Reading the interface between a minibinder and a PTS EIIA domain

The target is a PTS EIIA type-2 domain-containing protein from Devosiaceae. Its site spans two helical stretches and the strands and loops beside them, and the binder is a helical protein of 83 residues.

Target sequence: MTIADLLTPDRVLVLEERTDKGSLLRTMATHAAKALLIDAGRLADELLTREELGSTGLGAGVAIPHAQIAEVKHPLGVLALLRNPIDFDAIDEEPVDIVFMLALPTSQAALSALSRTARVLRQEDIAVSLRQADLELNPKKAVSILSAQFSG

Starting binder sequence: SSEREEEIEEIIEAIAEEIFEEFGDDPDEEVIYELARIFAVNFVLLFFPDADEDEKEEEVRRVYEELVEIIRERRRERRRRRR

Computed backbone of the complex, before any changes:
């Protein structure tokens, strides 16, 4: 499984307007819920409940908010690039502009999805490529960038 | 019970192994600490769903510290073998 397998172009978002963590997660939930055929409000509640118990900020402007959902069979992602970075309570105290939301199964596959997503998004060249790409005009490029990641 | 305790420890070790497999050679230890915290919360939500907030906080801290200790020990062992 690669992190690019978790995305489609319609789940790549570029957000121009100022937002906050709660509003962002509700917005990202609507995109994931549509693909999962589940209630968006329920998914948003699960994401917020998980985030409230401990930040999913990874540092360096990256966060991986997530929830484990009984109905989910395969991990599914939503990527958001924020033109106005937000506070995510990350330990390095840096604002976050790359948010990769994950809807996860309750199985052990959730561990692998989270750790591999973290590894890819914390690679500096990947993060720079995502920030520099015109993803509003070409959301497919996010999938290409994430597919180009290399071990090592 | 002791059977439950053994199961819990096996799961904690599996989580630590997952982090170590992805980040064991990474010089940036901050990601290790962030993932350990993230996975400790996930573990407590899954295995202590009925615990009150104080109990959950204590279990999160315990699991986090154990994950970090296991990962650090494995990183030290890998460095020794490569010398």
């Amino acid at each position: 499984m690669t992190i690019a397998d978790l995305l489609t172009p319609d789940r790549v978002l570029v957000l121009e307007e100022r937002t906050d963590k709660g509003s962002l997660l509700r917005t990202m939930a609507t995109h994931a819920a549509k693909a999962l055929l589940i209630d968006a409000g329920r998914l948003a509640d699960e994401l917020l409940t998980r985030e409230e118990l401990g930040s999913t900020g990874l540092g360096a402007g990256v966060a991986i908010p997530h929830a484990q959902i009984a109905e989910v069979k395969h991990p599914l992602g939503v990527l958001a690039l924020l033109r106005n970075p937000i506070d995510f309570d990350a330990i390095d105290e840096e604002p976050v502009d790359i948010v990769f939301m994950l809807a996860l199964p309750t199985s052990q596959a959730a561990l692998s999805a989270l750790s591999r997503t973290a590894r890819v998004l914390r690679q500096e060249d990947i993060a720079v490529s995502l920030r520099q790409a015109d993803l509003e005009l070409n959301p497919k490029k996010a999938v290409s960038i994430l597919s180009a990641q290399f071990s090592g | 019970s002791s059977e439950r305790e053994e199961e819990i420890e096996e799961i904690i070790e599996a989580i630590a192994e997952e982090i170590f497999e992805e980040f064991g050679d990474d010089p940036d230890e901050e990601v290790i600490y962030e993932l350990a915290r993230i996975f400790a919360v996930n573990f407590v939500l899954l295995f202590f769903p009925d615990a009150d907030e104080d109990e959950k906080e204590e279990e999160v801290r315990r699991v986090y510290e154990e994950l970090v200790e296991i990962i650090r020990e494995r990183r030290r062992e890998r460095r020794r073998r490569r010398r």

On the target, one helical stretch carries Arg50 and Leu53, and the other runs from Leu111 to Arg122. Nearby are a strand bearing His66 and Gln68 and loops bearing Ser55, Leu58 and Ile91. The binder faces this surface with its first two helices.

All structures and changes in binding described here come from computation rather than experiment. Each mutant is compared with the baseline, the best design so far, and its substitutions are kept only if it improves on that design.

Does V41Y impair binding to the target? No; predicted binding is left about intact, and the baseline stays. Val41, on the binder's second helix, rests against the target's Arg50 and Leu53, and tyrosine does the same. Some salt bridges rearrange elsewhere. The position seems to have room for a ring without profiting from it.

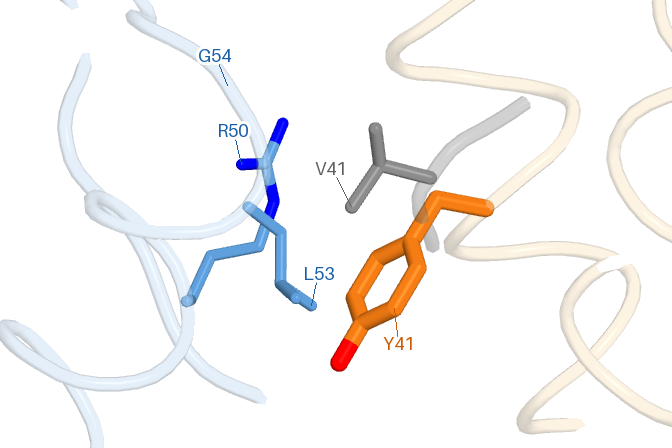
V41Y beside the target's Arg50, Leu53 and Gly54, with the old side chain in gray, the new one in orange and target residues in blue. Throughout, dashed lines are the polar contacts of just the one model drawn; the discussion ignores those that don't recur across predictions.

Is the combination of E22T, D28W and V41D neutral for binding? No, it is predicted to be very detrimental. In the baseline, Glu22 on the first helix pairs with the target's Arg116, and Asp28 in the following loop pairs with its Arg122. The mutant removes both acids and puts a charge beside the target's Leu53. It has no reliable modelled pose, so the damage cannot be traced to one substitution.

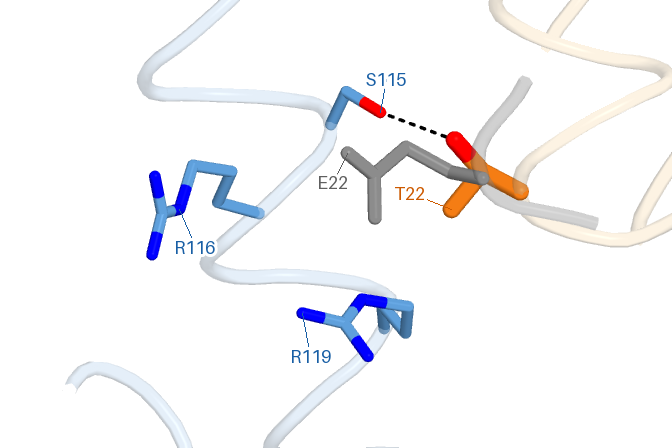
E22T near the target's Ser115, Arg116 and Arg119.

Could you tell me whether E18H, E30V and I38F together are likely to hurt the interaction? Yes, they likely hurt it badly. The binder's Glu18 hydrogen-bonds to the target's Ser115, Ile38 nestles against its Thr56 and Ile64, and Glu30 has no lasting contact. A phenyl ring may be too bulky at position 38, but with three changes and no trustworthy pose, that is a guess.

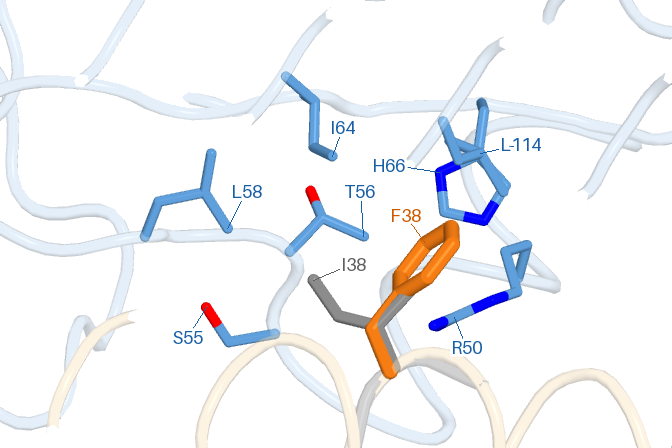
I38F overlaid on the baseline's pose, among target residues including Arg50, Thr56, Ile64 and His66.

Would the R37V mutant be expected to bind less well than the baseline? Yes, much weaker binding is predicted. Arg37, on the second helix, only grazes the target's Ile91, and valine makes no persistent contact. So small a difference does not explain the loss. Valine's shorter reach or poorer fit to a helix might contribute.

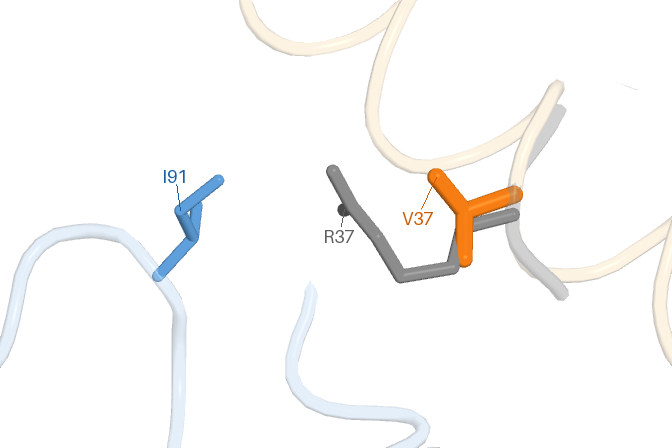
R37V near the target's Ile91.

How does E18K look for binding? Poor; predicted binding deteriorates. Glu18 lies against the target's Leu111, Ser112 and Ser115, hydrogen-bonding to the last. Lysine moves that bond to Ser112, loses Ser115 and brings a positive charge close to the target's Arg116. Repulsion and the lost contact plausibly account for the decline.

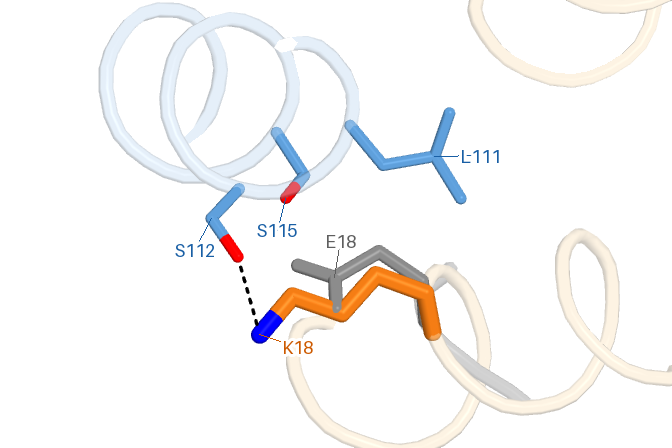
E18K beside the target's Leu111, Ser112 and Ser115.

Does pairing E22Y with F23L impair binding? Yes, predicted binding is severely impaired. Along the binder's first helix, Glu22 forms a salt bridge to the target's Arg116, and Phe23 covers its Ala118 and Arg119. The mutant gives up both the acid and a broad ring at position 23. No convincing pose emerges to show which matters more.

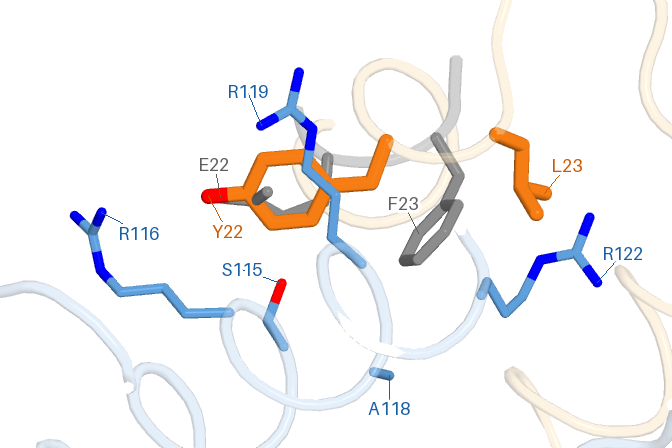
E22Y and F23L facing the target's Ser115, Arg116, Ala118, Arg119 and Arg122.

Is E34Q with I38L a neutral change? No, it is modelled as detrimental. Glu34 on the second helix touches the target's Ile91, and glutamine adds contact with Leu58 and hydrogen bonds to the backbone of Ser55 and Gly57. Leu38 keeps the partners of Ile38, including a backbone hydrogen bond to the target's Arg50. The binder's Leu35, however, loses the target's Ala118. A subtly poorer fit may outweigh the new bonds, though neither substitution is tested alone.

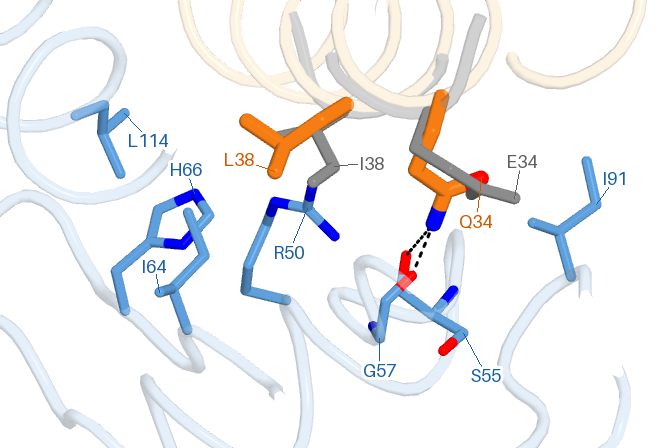
I38L and E34Q among target residues including Arg50, Ser55, Gly57, Ile64 and Ile91.

Are F23L, V31S and V41T together likely to hurt the interaction? Yes, they likely hurt it a great deal. Leu23 no longer holds the target's Ala118 and Arg119. Ser31 hydrogen-bonds to its Arg122 where valine packed, and Thr41 keeps valine's partners. The binder's Ile15 and Leu35 also slip off the target's Leu111 and Ala118. The pattern suggests a general loss of nonpolar packing that the new hydrogen bond cannot repay.

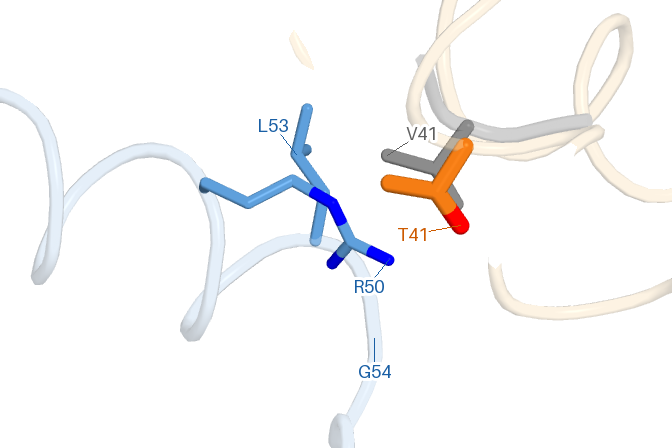
V41T beside the target's Arg50, Leu53 and Gly54.

Would the E22Q, Y33L mutant be expected to bind less well than the baseline? No; better binding is predicted, and it becomes the new baseline. Gln22 stays against the target's Ser115 but gives up the salt bridge to Arg116. Position 33, on the second helix, has no regular contact before or after. Elsewhere, the binder's Asp26 pairs with the target's Arg119, and Glu30 replaces Asp28 as the partner of Arg122, despite nearing the target's Asp92. This rearrangement may help, but the credit cannot be divided between the substitutions.

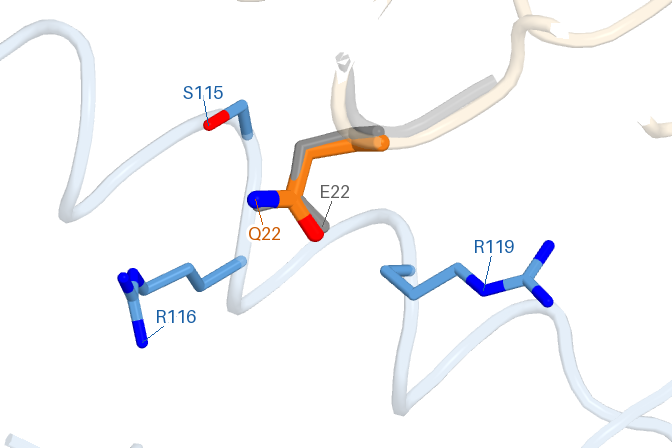
E22Q near the target's Ser115, Arg116 and Arg119.

How do N42Q and L46V look for binding? Very poor; predicted binding falls sharply. Asn42, on the second helix, hydrogen-bonds to the target's Arg50 and His66. Glutamine, one carbon longer, loses both and turns to Gln68 and Leu114. Position 46 only brushes the target with either side chain, and the binder's Glu30 loses its salt bridge. The missing asparagine bonds are the likeliest cause, although L46V may share the blame.

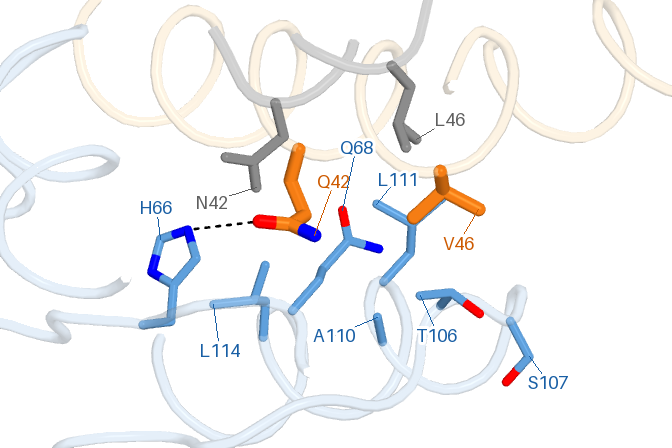
N42Q and L46V near target residues including His66, Gln68, Thr106 and Leu114.

Does L46S impair binding? No, it improves predicted binding and joins the baseline. Serine, like leucine, makes only glancing contact with the target's Gln68, while the binder's Leu35 gains contact with the target's Ser115. A small polar residue may suit this edge of the site and let the helix settle, but the contacts offer little explanation.

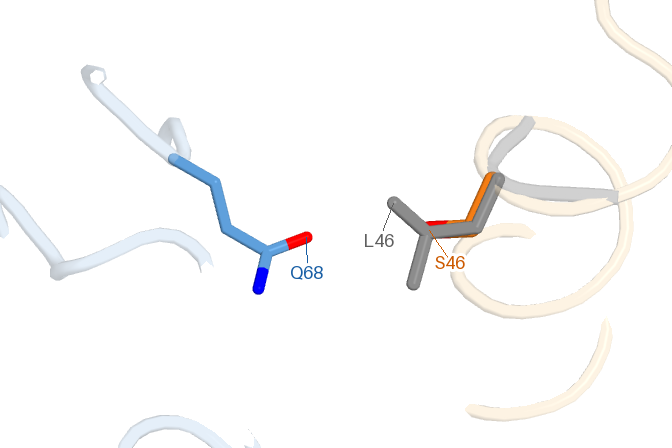
L46S near the target's Gln68.

Is E57Q with R61Q neutral as far as binding goes? Yes, it is predicted to be about neutral, and the baseline stands. Both positions lie on the binder's third helix and start without a stable contact. Gln57 gains a hydrogen bond to the backbone of the target's Leu53, while Gln61 stays out of reach. An exposed hydrogen bond may add little because water can satisfy the same groups.

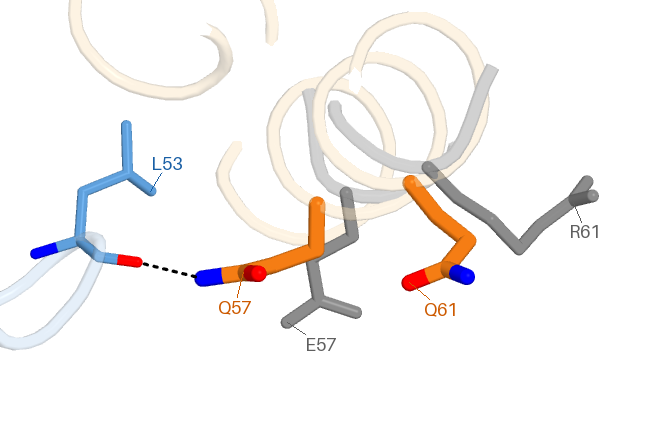
E57Q and R61Q with the target's Leu53.

Could you let me know whether R37T is likely to hurt the interaction? Yes, it likely does considerable harm. In the present baseline, Arg37 hydrogen-bonds to the backbone of the target's Ser55 and Gly57. Threonine only skims Ser55 and Ile91, and the binder's Asp26, Val31 and Leu35 each lose a contact. Valine and threonine are both short and branched near the backbone, so their shared outcome suggests a need for arginine's reach or its better fit to a helix.

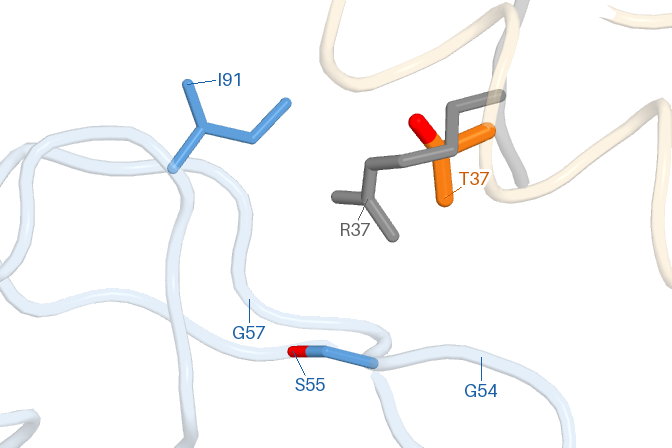
R37T near the target's Gly54, Ser55, Gly57 and Ile91.

Would weaker binding be expected from F23M, E30K and L45E together? Yes, far weaker binding is predicted. Met23 keeps the target's Arg119 but loses Ala118. Lys30 forfeits the salt bridge to its Arg122, and Glu45, on the second helix, hardly meets the target's Leu53, against which leucine packed. The binder's Asp26 also loses its salt bridge. Each substitution removes something, and any could contribute.

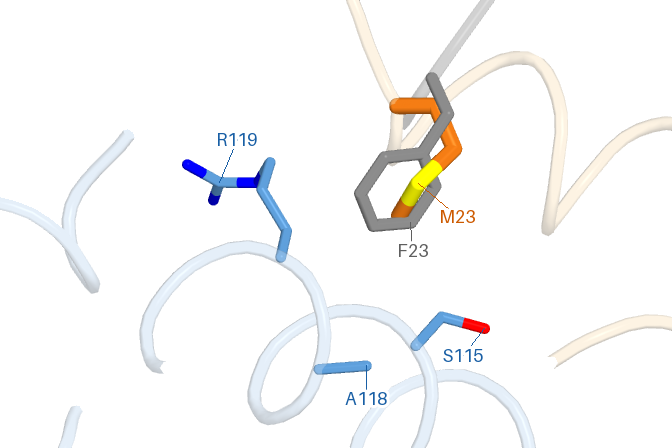
F23M beside the target's Ser115, Ala118 and Arg119.

How does the combination of F23Y, D26K and F39A look? Very poor; predicted binding deteriorates greatly, with no dependable pose. In the baseline, Phe39 on the second helix lies against the target's Leu111, Leu114 and Ser115, a surface alanine could scarcely cover. Lys26 swaps the loop acid that paired with the target's Arg119 for a like charge, and Tyr23 adds a hydroxyl to a packed ring. All are plausible costs, and none is isolated.

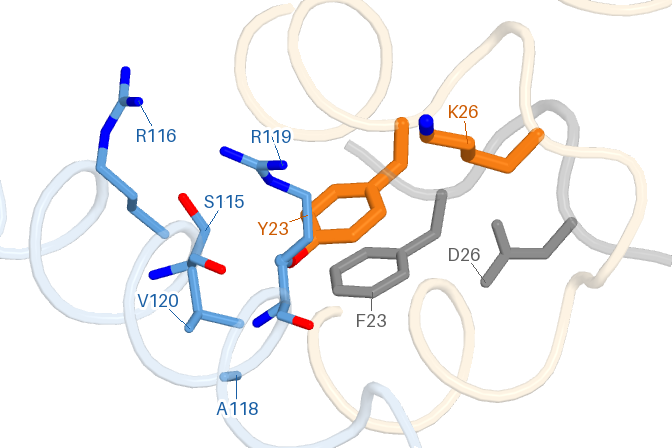
F23Y and D26K near target residues including Arg116, Ala118 and Arg119.

Does L45M impair binding? No; modelled binding is essentially unchanged, and the baseline is retained. Leu45 rests on the target's Leu53, and the longer, flexible methionine also reaches its Arg50. Both offer a nonpolar surface, and the extra reach brings no clear benefit by itself.

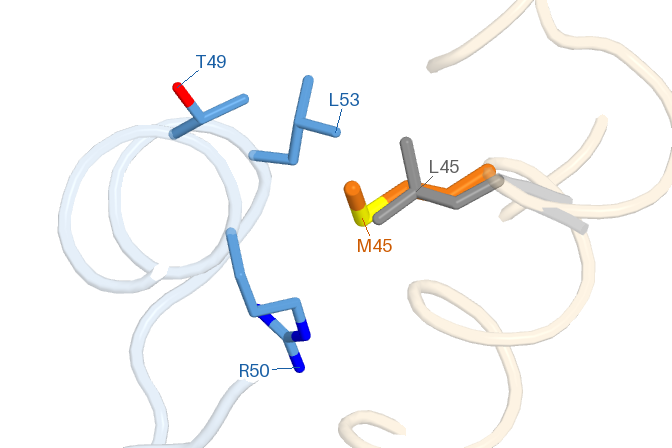
L45M beside the target's Thr49, Arg50 and Leu53.

Is the combination of E34A, L45M and E57Q neutral? No, it is predicted to be beneficial, and all three enter the baseline. Ala34 keeps glutamate's contacts with the target's Leu58 and Ile91. Met45 again reaches the target's Arg50, and Gln57 again bonds to its Leu53 backbone. The binder's Glu30 gains contact with Ile91, while Leu35 loses Ser115. Alanine favors helices and removes a charge from a nonpolar patch, which may help. It is never tested alone, however, and the gain may need the combination.

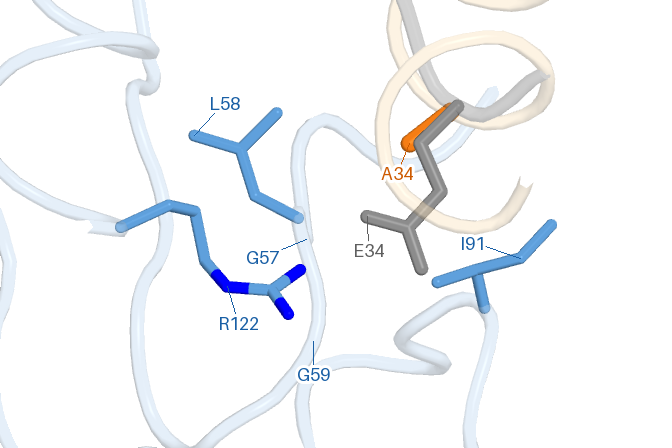
E34A among the target's Gly57, Leu58, Gly59, Ile91 and Arg122.

Are E18D, R37K and F39L together likely to hurt the interaction? Yes, they likely hurt it. Asp18 keeps the hydrogen bond to the target's Ser115 but trades Leu111 for Ser112. Lys37 loses arginine's contact with the target's Ser55, and Leu39 holds its Leu114 but not Leu111. Each replacement is chemically similar but smaller, and the lost reach seems to outweigh a few contacts gained elsewhere.

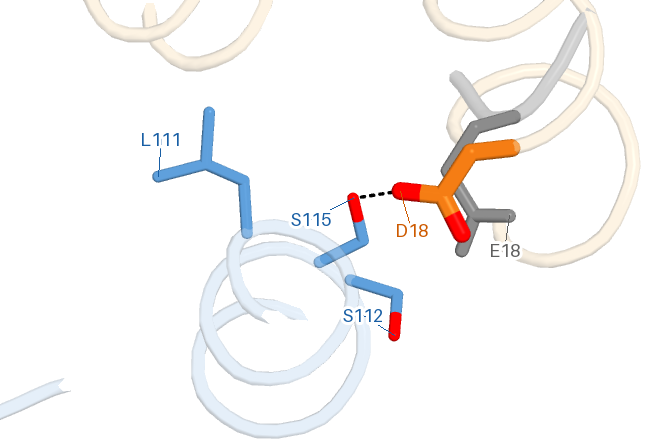
E18D beside the target's Leu111, Ser112 and Ser115.

Would the E30L, D54E, R61Q mutant be expected to bind less well than the baseline? No, comparable binding is predicted, and the baseline remains. Leu30 lies against the target's Ile91 and Asp92, giving up the salt bridge to Arg122 but also the like charge beside Asp92. The binder's Asp28 pairs with Arg122 instead, so these effects may cancel. Positions 54 and 61, on the third helix, stay clear of the target.

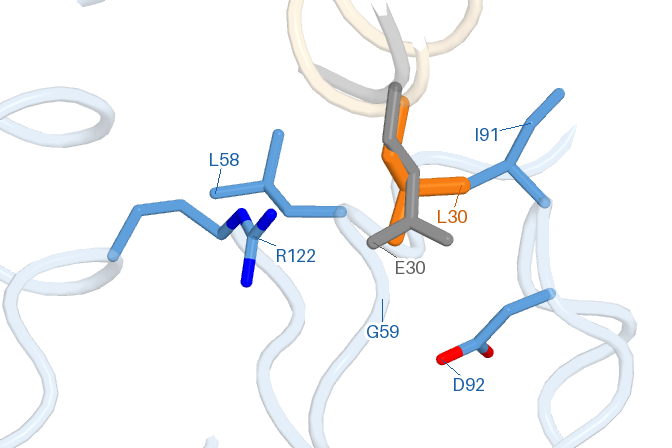
E30L among the target's Leu58, Gly59, Ile91, Asp92 and Arg122.

The best design overall carries E22Q, Y33L, E34A, L45M, L46S and E57Q. It is predicted to bind far better than the starting design, with a confidently modelled interface.

Final binder sequence: SSEREEEIEEIIEAIAEEIFEQFGDDPDEEVILALARIFAVNFVMSFFPDADEDEKQEEVRRVYEELVEIIRERRRERRRRRR

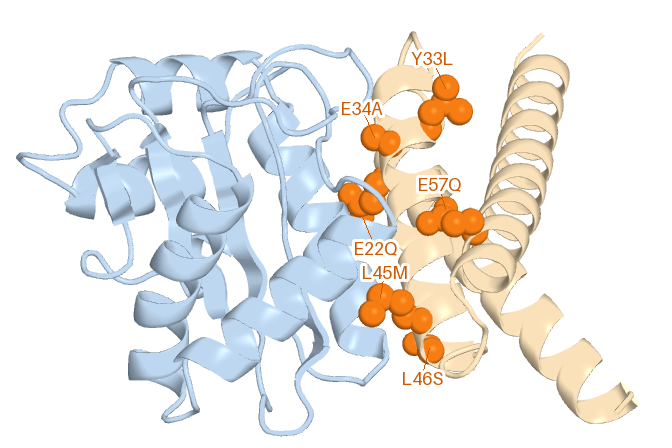
The final complex, with the target in pale blue, the binder in pale orange and side chains that differ from the start as orange spheres.

The predictions favor a binder whose second helix lays nonpolar side chains across the site: Leu35 against the target's Leu58 and Ala118, Ile38 against Thr56 and Ile64, and Phe39 against Leu111 and Leu114. On the first helix, Ile15 also meets Leu111, and Phe23 covers Ala118 and Arg119. They favor keeping Glu18 for the target's Ser115, Asn42 for its Arg50 and His66, and Arg37 beside its Ser55 loop. Evidence is most direct for positions 18 and 37, which are changed singly, while the rest comes from combinations or contacts alone.

There is more freedom around this core. Beside the target's Leu53, binder position 41 accepts valine or tyrosine, and position 45 leucine or methionine. Serine is favored over leucine at 46, and glutamine at 22 and 57 and alanine at 34 each belong to an improved combination. An acid near the target's Arg122 recurs in the better designs, supplied from position 28 or 30.

The predictions disfavor short branched residues at position 37 and a positive charge at 18, near the target's Arg116. Less directly, they warn against replacing either interface phenylalanine, reshaping Ile38, lengthening Asn42 or putting acids beside the target's Leu53.